# Reading a nanobody interface with acylphosphatase, mutation by mutation

The target, an acylphosphatase from unclassified Bdellovibrionales: MQCFKFVVSGRVQGVCFRASTVRFVTKTHLNIRGYVKNVSNGDVEVLAQGDSESLDVLHGWLKKGPPLAKVLSVKVVKIDSFCNYDDFKITY

The starting nanobody: QVQLVESGGGLVQAGGSLRLSCAASGFTSNIDYMAWYRQAPGKEREWVAAIFIGSGFKKYADSVKGRFTISRDNAKNTVYLQMNSLKPEDTAVYYCYVFRDDSYWGQGTQVTVSA

The site spans two helical stretches of the target, Ser20 to Thr28 and Glu53 to Lys64, plus loop residues including His29, Leu30 and Pro67. Nothing here is measured: structures and binding effects all come from a model.

Numbering is sequential along each chain, with no antibody scheme. Each step mutates the parent sequence, meaning the best nanobody so far.

## Step 1: positions 52 and 100

The mutations are phenylalanine 52 to lysine (CDR2) and arginine 100 to lysine (CDR3). Predicted affinity falls sharply, and the model cannot place the binder reliably.

In the parent, Arg100 only grazes the target, while Phe52 sits against target Phe24, Thr28, Leu30 and Val57. A charge probably suits that greasy patch poorly.

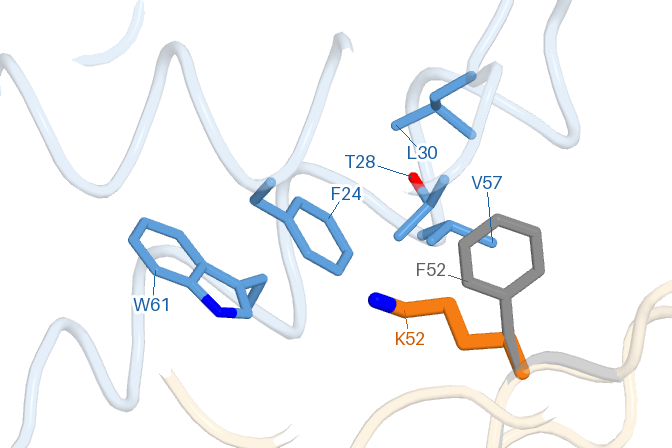
Phenylalanine 52 to lysine, overlaid on the parent pose near target Phe24 and Leu30, with the old side chain gray, the new orange and target residues blue. Each close-up shows one of several predicted models, with close polar atoms joined by dashes; some don't hold up in repeat predictions, and the text doesn't count them.

## Step 2: positions 33, 99 and 100

When tyrosine 33 to phenylalanine (CDR1), phenylalanine 99 to isoleucine and arginine 100 to serine (both CDR3) are introduced, modelled binding is much weaker, with no dependable pose.

Tyr33 loses the hydroxyl that likely makes its hydrogen bond to the target's Thr28 backbone. Position 99 loses a ring lying across target Arg23, Phe24, Lys27 and Thr28. Either could matter.

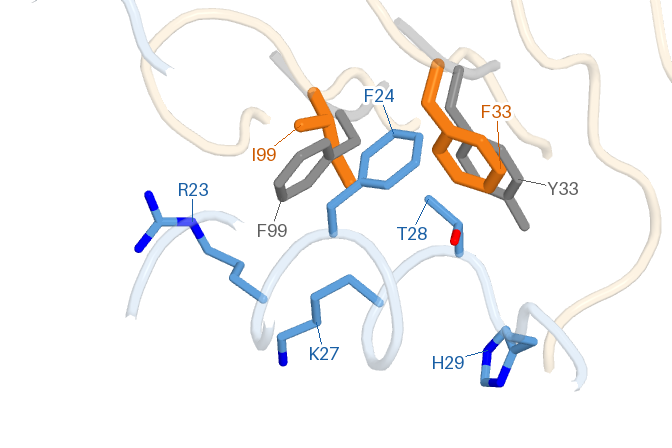
Phenylalanine 99 to isoleucine and tyrosine 33 to phenylalanine, near target Phe24 and Thr28.

## Step 3: positions 32, 57 and 103

With aspartate 32 to proline (CDR1), phenylalanine 57 to tyrosine (CDR2) and serine 103 to asparagine (CDR3), predicted association is strongly disfavored.

Pro32 rests on target Phe24 and Trp61 but gives up the salt bridge to target Lys64. The other two positions keep their contacts, making that lost charge pair the leading suspect.

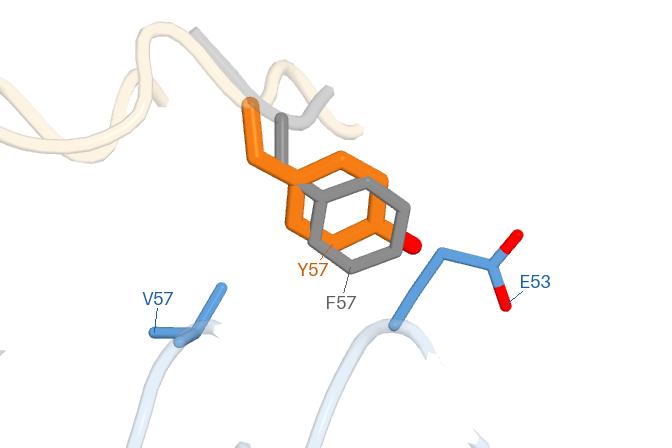
Phenylalanine 57 to tyrosine, beside target Glu53 and Val57.

## Step 4: positions 55, 99 and 101

Next come serine 55 to alanine (CDR2), phenylalanine 99 to leucine and aspartate 101 to glutamate (both CDR3). Computed affinity drops steeply.

Leu99 no longer reaches target Thr28. Glu101 keeps its charge, yet loses Asp101's hydrogen bond to target Ser20 and salt bridge to Arg23. Position 55 remains marginal, so the damage probably lies in CDR3.

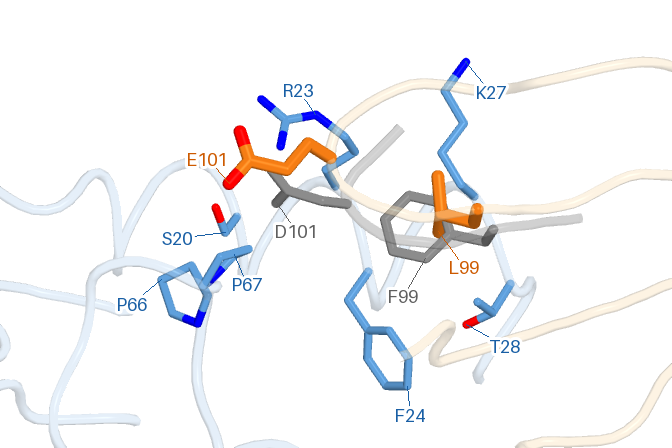
Phenylalanine 99 to leucine and aspartate 101 to glutamate, near target Ser20, Arg23 and Thr28.

## Step 5: positions 30 and 52

Introducing asparagine 30 to proline (CDR1) and phenylalanine 52 to tyrosine improves predicted binding, and this becomes the parent sequence.

Tyr52 keeps the ring's packing and adds a hydrogen bond to the target's Thr28 backbone. Position 30, previously without a stable contact, now bonds through its backbone to target Lys64, perhaps because proline stiffens the loop. Binder Asp32 gains packing on target Phe24 and a hydrogen bond to Trp61, though binder Arg100 now sits near the like-charged Lys64. Neither mutation can claim sole credit.

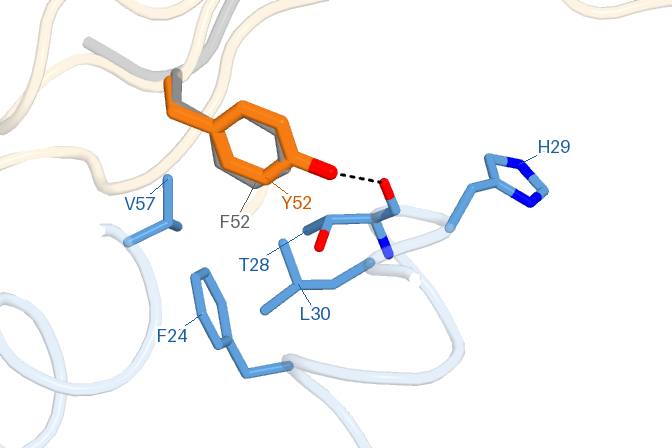
Phenylalanine 52 to tyrosine, among target Phe24, Thr28, Leu30 and Val57.

## Step 6: positions 55, 57 and 103

For the binder carrying serine 55 to threonine, phenylalanine 57 to tryptophan and serine 103 to glutamate, modelled association is favored over the parent. All three carry forward.

Thr55, a methyl group larger, now packs against target Val57, and Trp57 retains the contacts with target Glu53 and Val57. Glu103 turns a glancing contact with target Lys27 into a salt bridge. These gains apparently outweigh Tyr52's lost packing on target Phe24 and Thr28, and binder Lys59's lost bond to the target's His29 backbone.

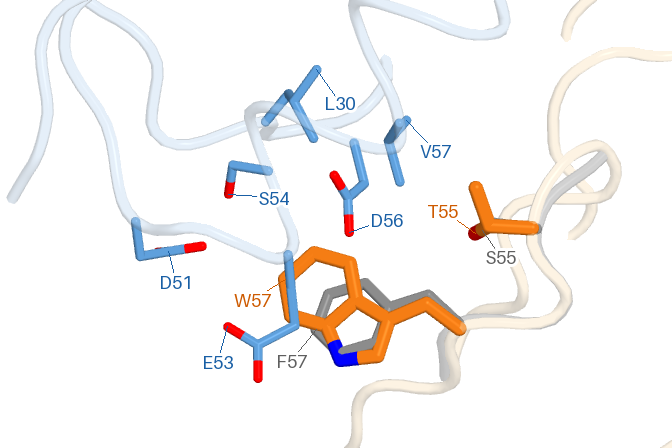
Phenylalanine 57 to tryptophan and serine 55 to threonine, near target Glu53, Asp56 and Val57.

## Step 7: positions 52 and 100

Here we have tyrosine 52 to methionine and arginine 100 to glutamate. Expected affinity is far lower, and the pose becomes uncertain.

Methionine is greasy but offers neither ring nor hydroxyl. Glutamate might seem a good partner for target Lys64, but it replaces an arginine that packs on target Lys64 and Pro67 and bonds to the Gly65 backbone.

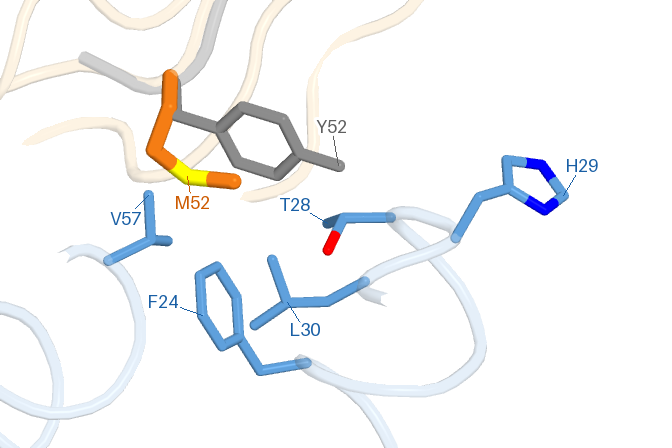
Tyrosine 52 to methionine, overlaid on the parent pose near target Thr28 and Leu30.

## Step 8: positions 29, 33 and 101

When serine 29 to aspartate (CDR1), tyrosine 33 to arginine and aspartate 101 to arginine go in, predicted binding weakens greatly, with no convincing placement.

Ser29 is peripheral, but Tyr33 rests on target Thr28 in the parent. Reversing the charge at 101 would also turn the salt bridge with target Arg23 into repulsion.

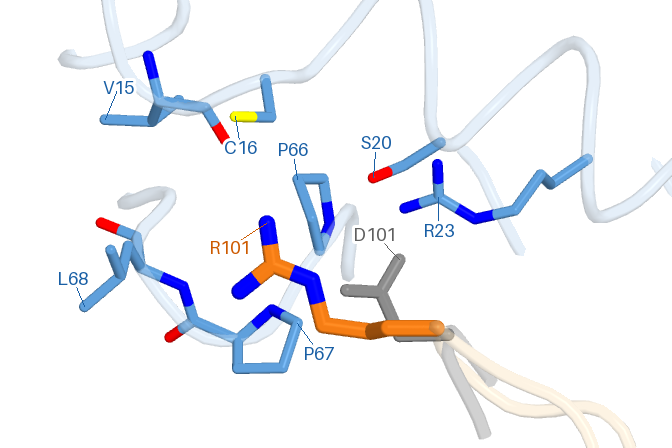
Aspartate 101 to arginine, overlaid on the parent pose near target Ser20 and Arg23.

## Step 9: positions 54 and 102

With glycine 54 to asparagine (CDR2) and aspartate 102 to glutamate (CDR3), computed association is favored, giving a new parent sequence.

Gly54 has no lasting contact, whereas Asn54 hydrogen bonds to the target's Val57 backbone. Binder Pro30 also gains packing on target Lys64. Position 102 makes no stable contact either way, so asparagine is the likelier contributor.

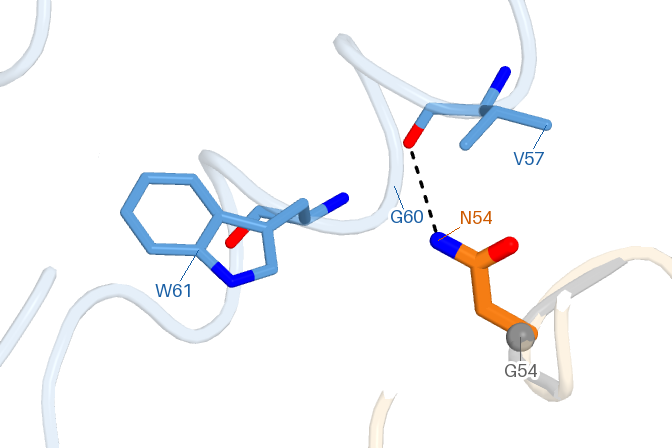
Glycine 54 to asparagine, beside target Val57, Gly60 and Trp61.

## Step 10: positions 54, 97 and 101

The mutations are asparagine 54 to leucine, tyrosine 97 to tryptophan (CDR3) and aspartate 101 to glutamate. Predicted affinity falls a long way.

Leu54 trades the hydrogen bond for packing on target Gly60, while Trp97 moves into closer contact with target Lys27. Binder Pro30 releases target Lys64, and binder Thr55 leaves target Asp56. Glu101 keeps all the aspartate's contacts this time, so the contacts give no reason to blame it.

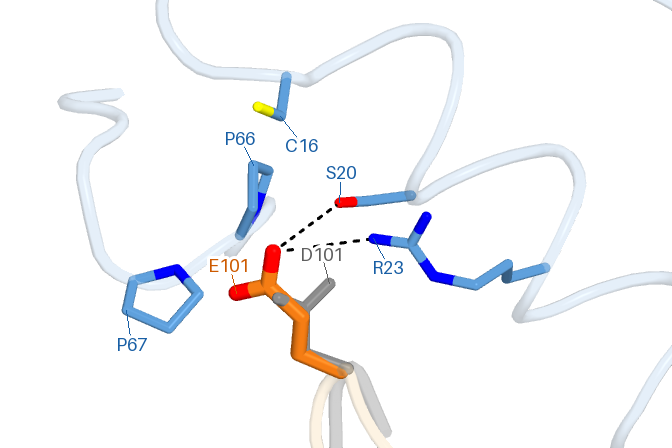
Aspartate 101 to glutamate, near target Ser20, Arg23 and Pro67.

## Step 11: positions 52 and 55

Introducing tyrosine 52 to proline and threonine 55 to histidine greatly weakens modelled binding and leaves no trustworthy pose.

Proline lacks tyrosine's reach toward target Leu30 and may distort CDR2. Histidine may crowd the spot where Thr55 meets target Asp56 and Val57.

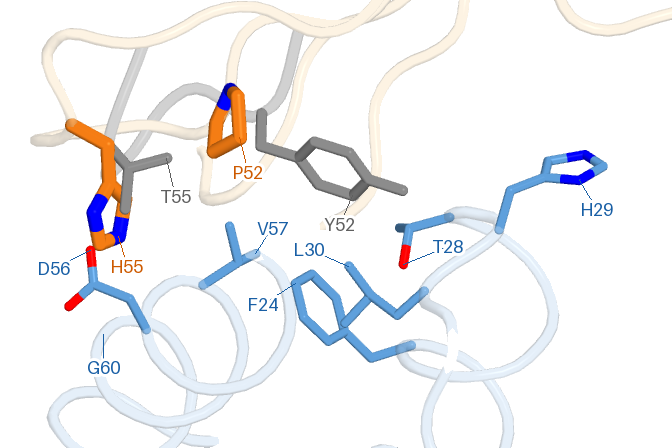
Tyrosine 52 to proline and threonine 55 to histidine, near target Leu30, Asp56 and Val57.

## Step 12: positions 31 and 52

For isoleucine 31 to proline (CDR1) with tyrosine 52 to leucine, predicted association is heavily disfavored, and the binder's position is unresolved.

Ile31 only brushes target Lys64, though proline could reshape its loop. Leucine at 52 suggests again that hydrophobicity alone is insufficient.

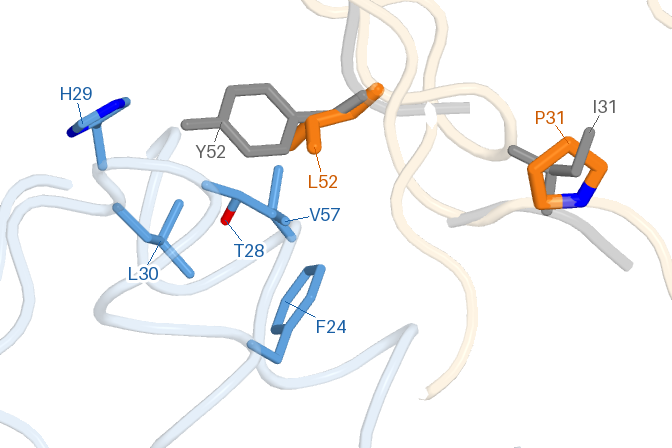
The tyrosine 52 to leucine and isoleucine 31 to proline variant, overlaid on the parent pose near target Thr28 and Leu30.

## Step 13: positions 29 and 100

Now take serine 29 to isoleucine and arginine 100 to leucine. Computed affinity is about maintained, and the parent stays.

Ile29 makes no stable contact, Leu100 only skims target Lys64, and binder Pro30 loses its packing there. Relief of the repulsion between Arg100 and Lys64 may offset the arginine's lost packing and hydrogen bond. Arg100 looks dispensable.

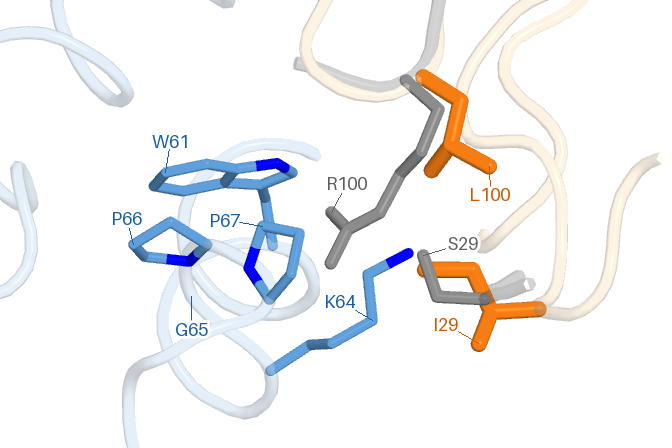
Arginine 100 to leucine and serine 29 to isoleucine, near target Lys64, Gly65 and Pro67.

## Step 14: positions 31 and 52

When isoleucine 31 to leucine and tyrosine 52 to histidine are introduced, predicted binding is weakened.

His52, another polar ring, keeps tyrosine's contacts and adds packing on target Thr28, while binder Tyr37 gains packing on target His29. The cost may lie in CDR1: Leu31 is out of contact, Pro30 stops packing on target Lys64, and Asp32 lets go of target Trp61.

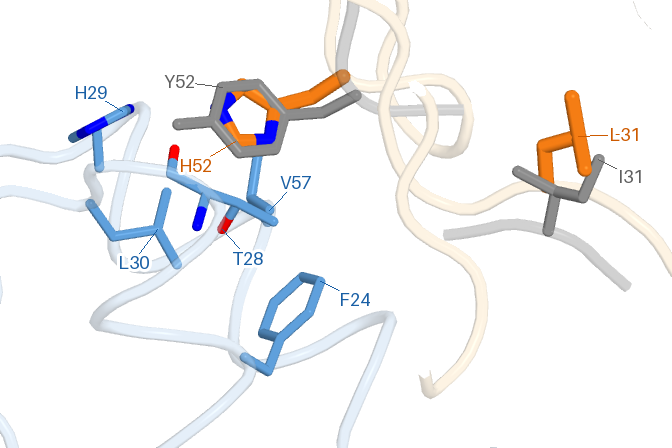
Tyrosine 52 to histidine with isoleucine 31 to leucine, near target Thr28, Leu30 and Val57.

## Step 15: positions 30 and 52

With proline 30 to isoleucine and tyrosine 52 to leucine, modelled association is far less favorable, and no reliable pose emerges.

Pro30's hold on target Lys64 is at risk, but Leu52 gives the same result here as with a different partner in step 12, which points toward the missing ring.

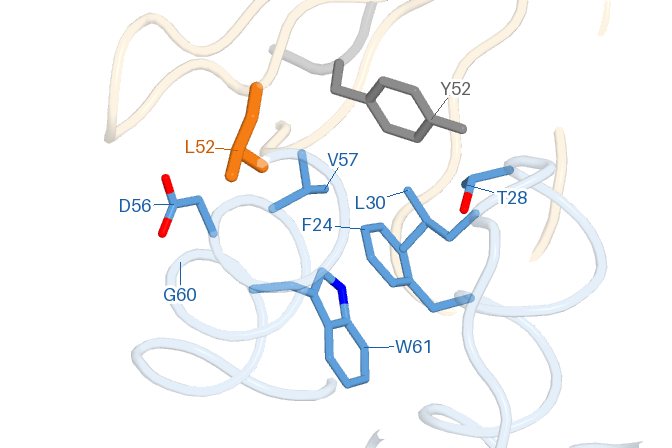
Tyrosine 52 to leucine, among target Phe24, Leu30 and Val57.

## Step 16: positions 31, 97 and 101

This step makes isoleucine 31 to threonine, tyrosine 97 to glycine and aspartate 101 to tyrosine. Expected affinity is much worse.

Tyr101 packs on target Pro66 and Pro67 but forfeits the Ser20 hydrogen bond and Arg23 salt bridge, probably a poor exchange. Positions 31 and 97 lose their light contacts, binder Pro30 leaves target Lys64, and binder Asp32 loses its bond to target Trp61.

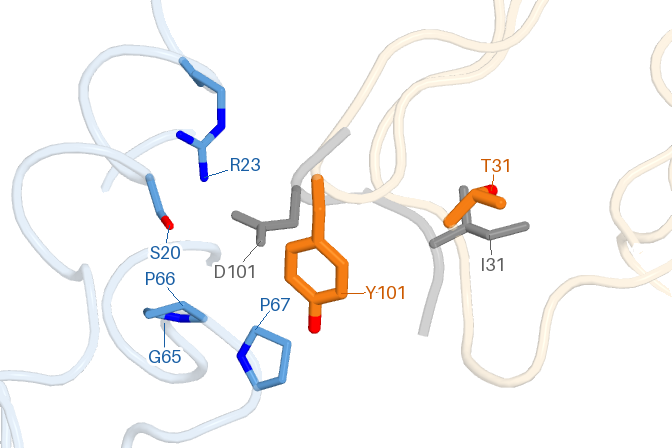
Aspartate 101 to tyrosine with isoleucine 31 to threonine, near target Ser20, Arg23 and Pro67.

## Step 17: positions 33, 59 and 100

Introducing tyrosine 33 to tryptophan, lysine 59 to leucine (CDR2) and arginine 100 to leucine sharply weakens predicted binding, leaving the pose undetermined.

Leu100 is tolerated in step 13, so suspicion falls on the others. Tryptophan may be too bulky against target Thr28, and Leu59 cannot make lysine's bond to the target's His29 backbone, which is present again in this parent.

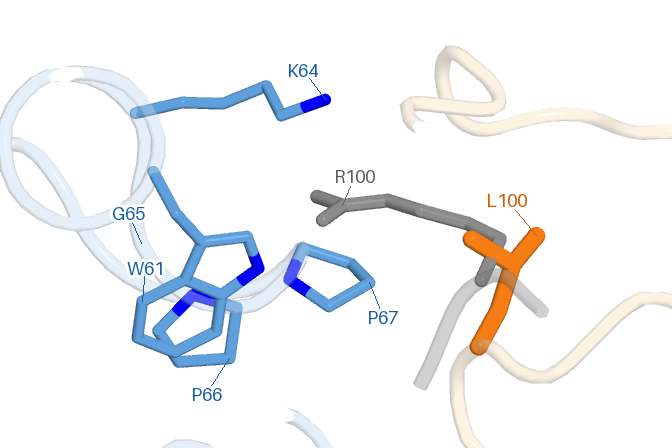
Arginine 100 to leucine, overlaid on the parent pose near target Lys64 and Pro67.

## What this target wants

The best design combines steps 5, 6 and 9, and is predicted to bind far better than the start, with a confidently modelled interface: QVQLVESGGGLVQAGGSLRLSCAASGFTSPIDYMAWYRQAPGKEREWVAAIYINTGWKKYADSVKGRFTISRDNAKNTVYLQMNSLKPEDTAVYYCYVFRDEEYWGQGTQVTVSA

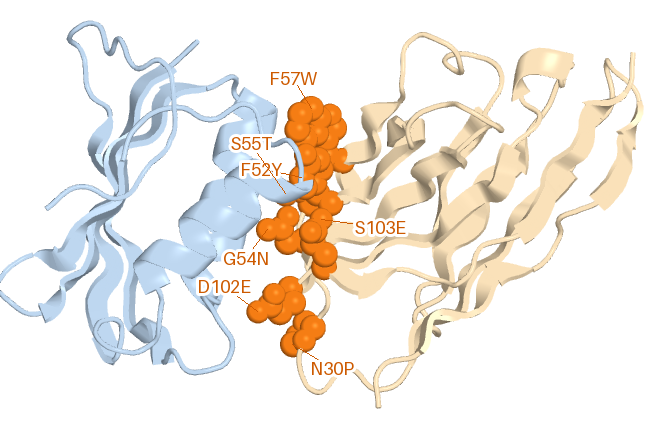
The final complex, with the target pale blue, the binder pale orange and side chains that differ from the start as orange spheres.

The predictions favor aromatic rings around target Thr28: Tyr33 and Phe99 against it, and Tyr52 bonding to its backbone while covering Leu30 and Val57. They also favor acids facing the target's basic residues, pairing binder Asp32 with Lys64, Asp101 with Arg23 and Glu103 with Lys27.

Around that core, the favored binder has a rigid Pro30 at target Lys64, a hydrogen-bonding Asn54 and compact Thr55 at target Val57, and a large Trp57 ring on target Glu53. Binder Lys59 and framework Tyr37 supply hydrogen bonds to target His29.

The predictions argue against non-aromatic residues at 52 or 99, replacing Tyr33 or Asp101, and loosening CDR1 from target Trp61 and Lys64. Positions 29 and 100 appear more forgiving. Since every step changes several residues, each single-position preference remains an inference.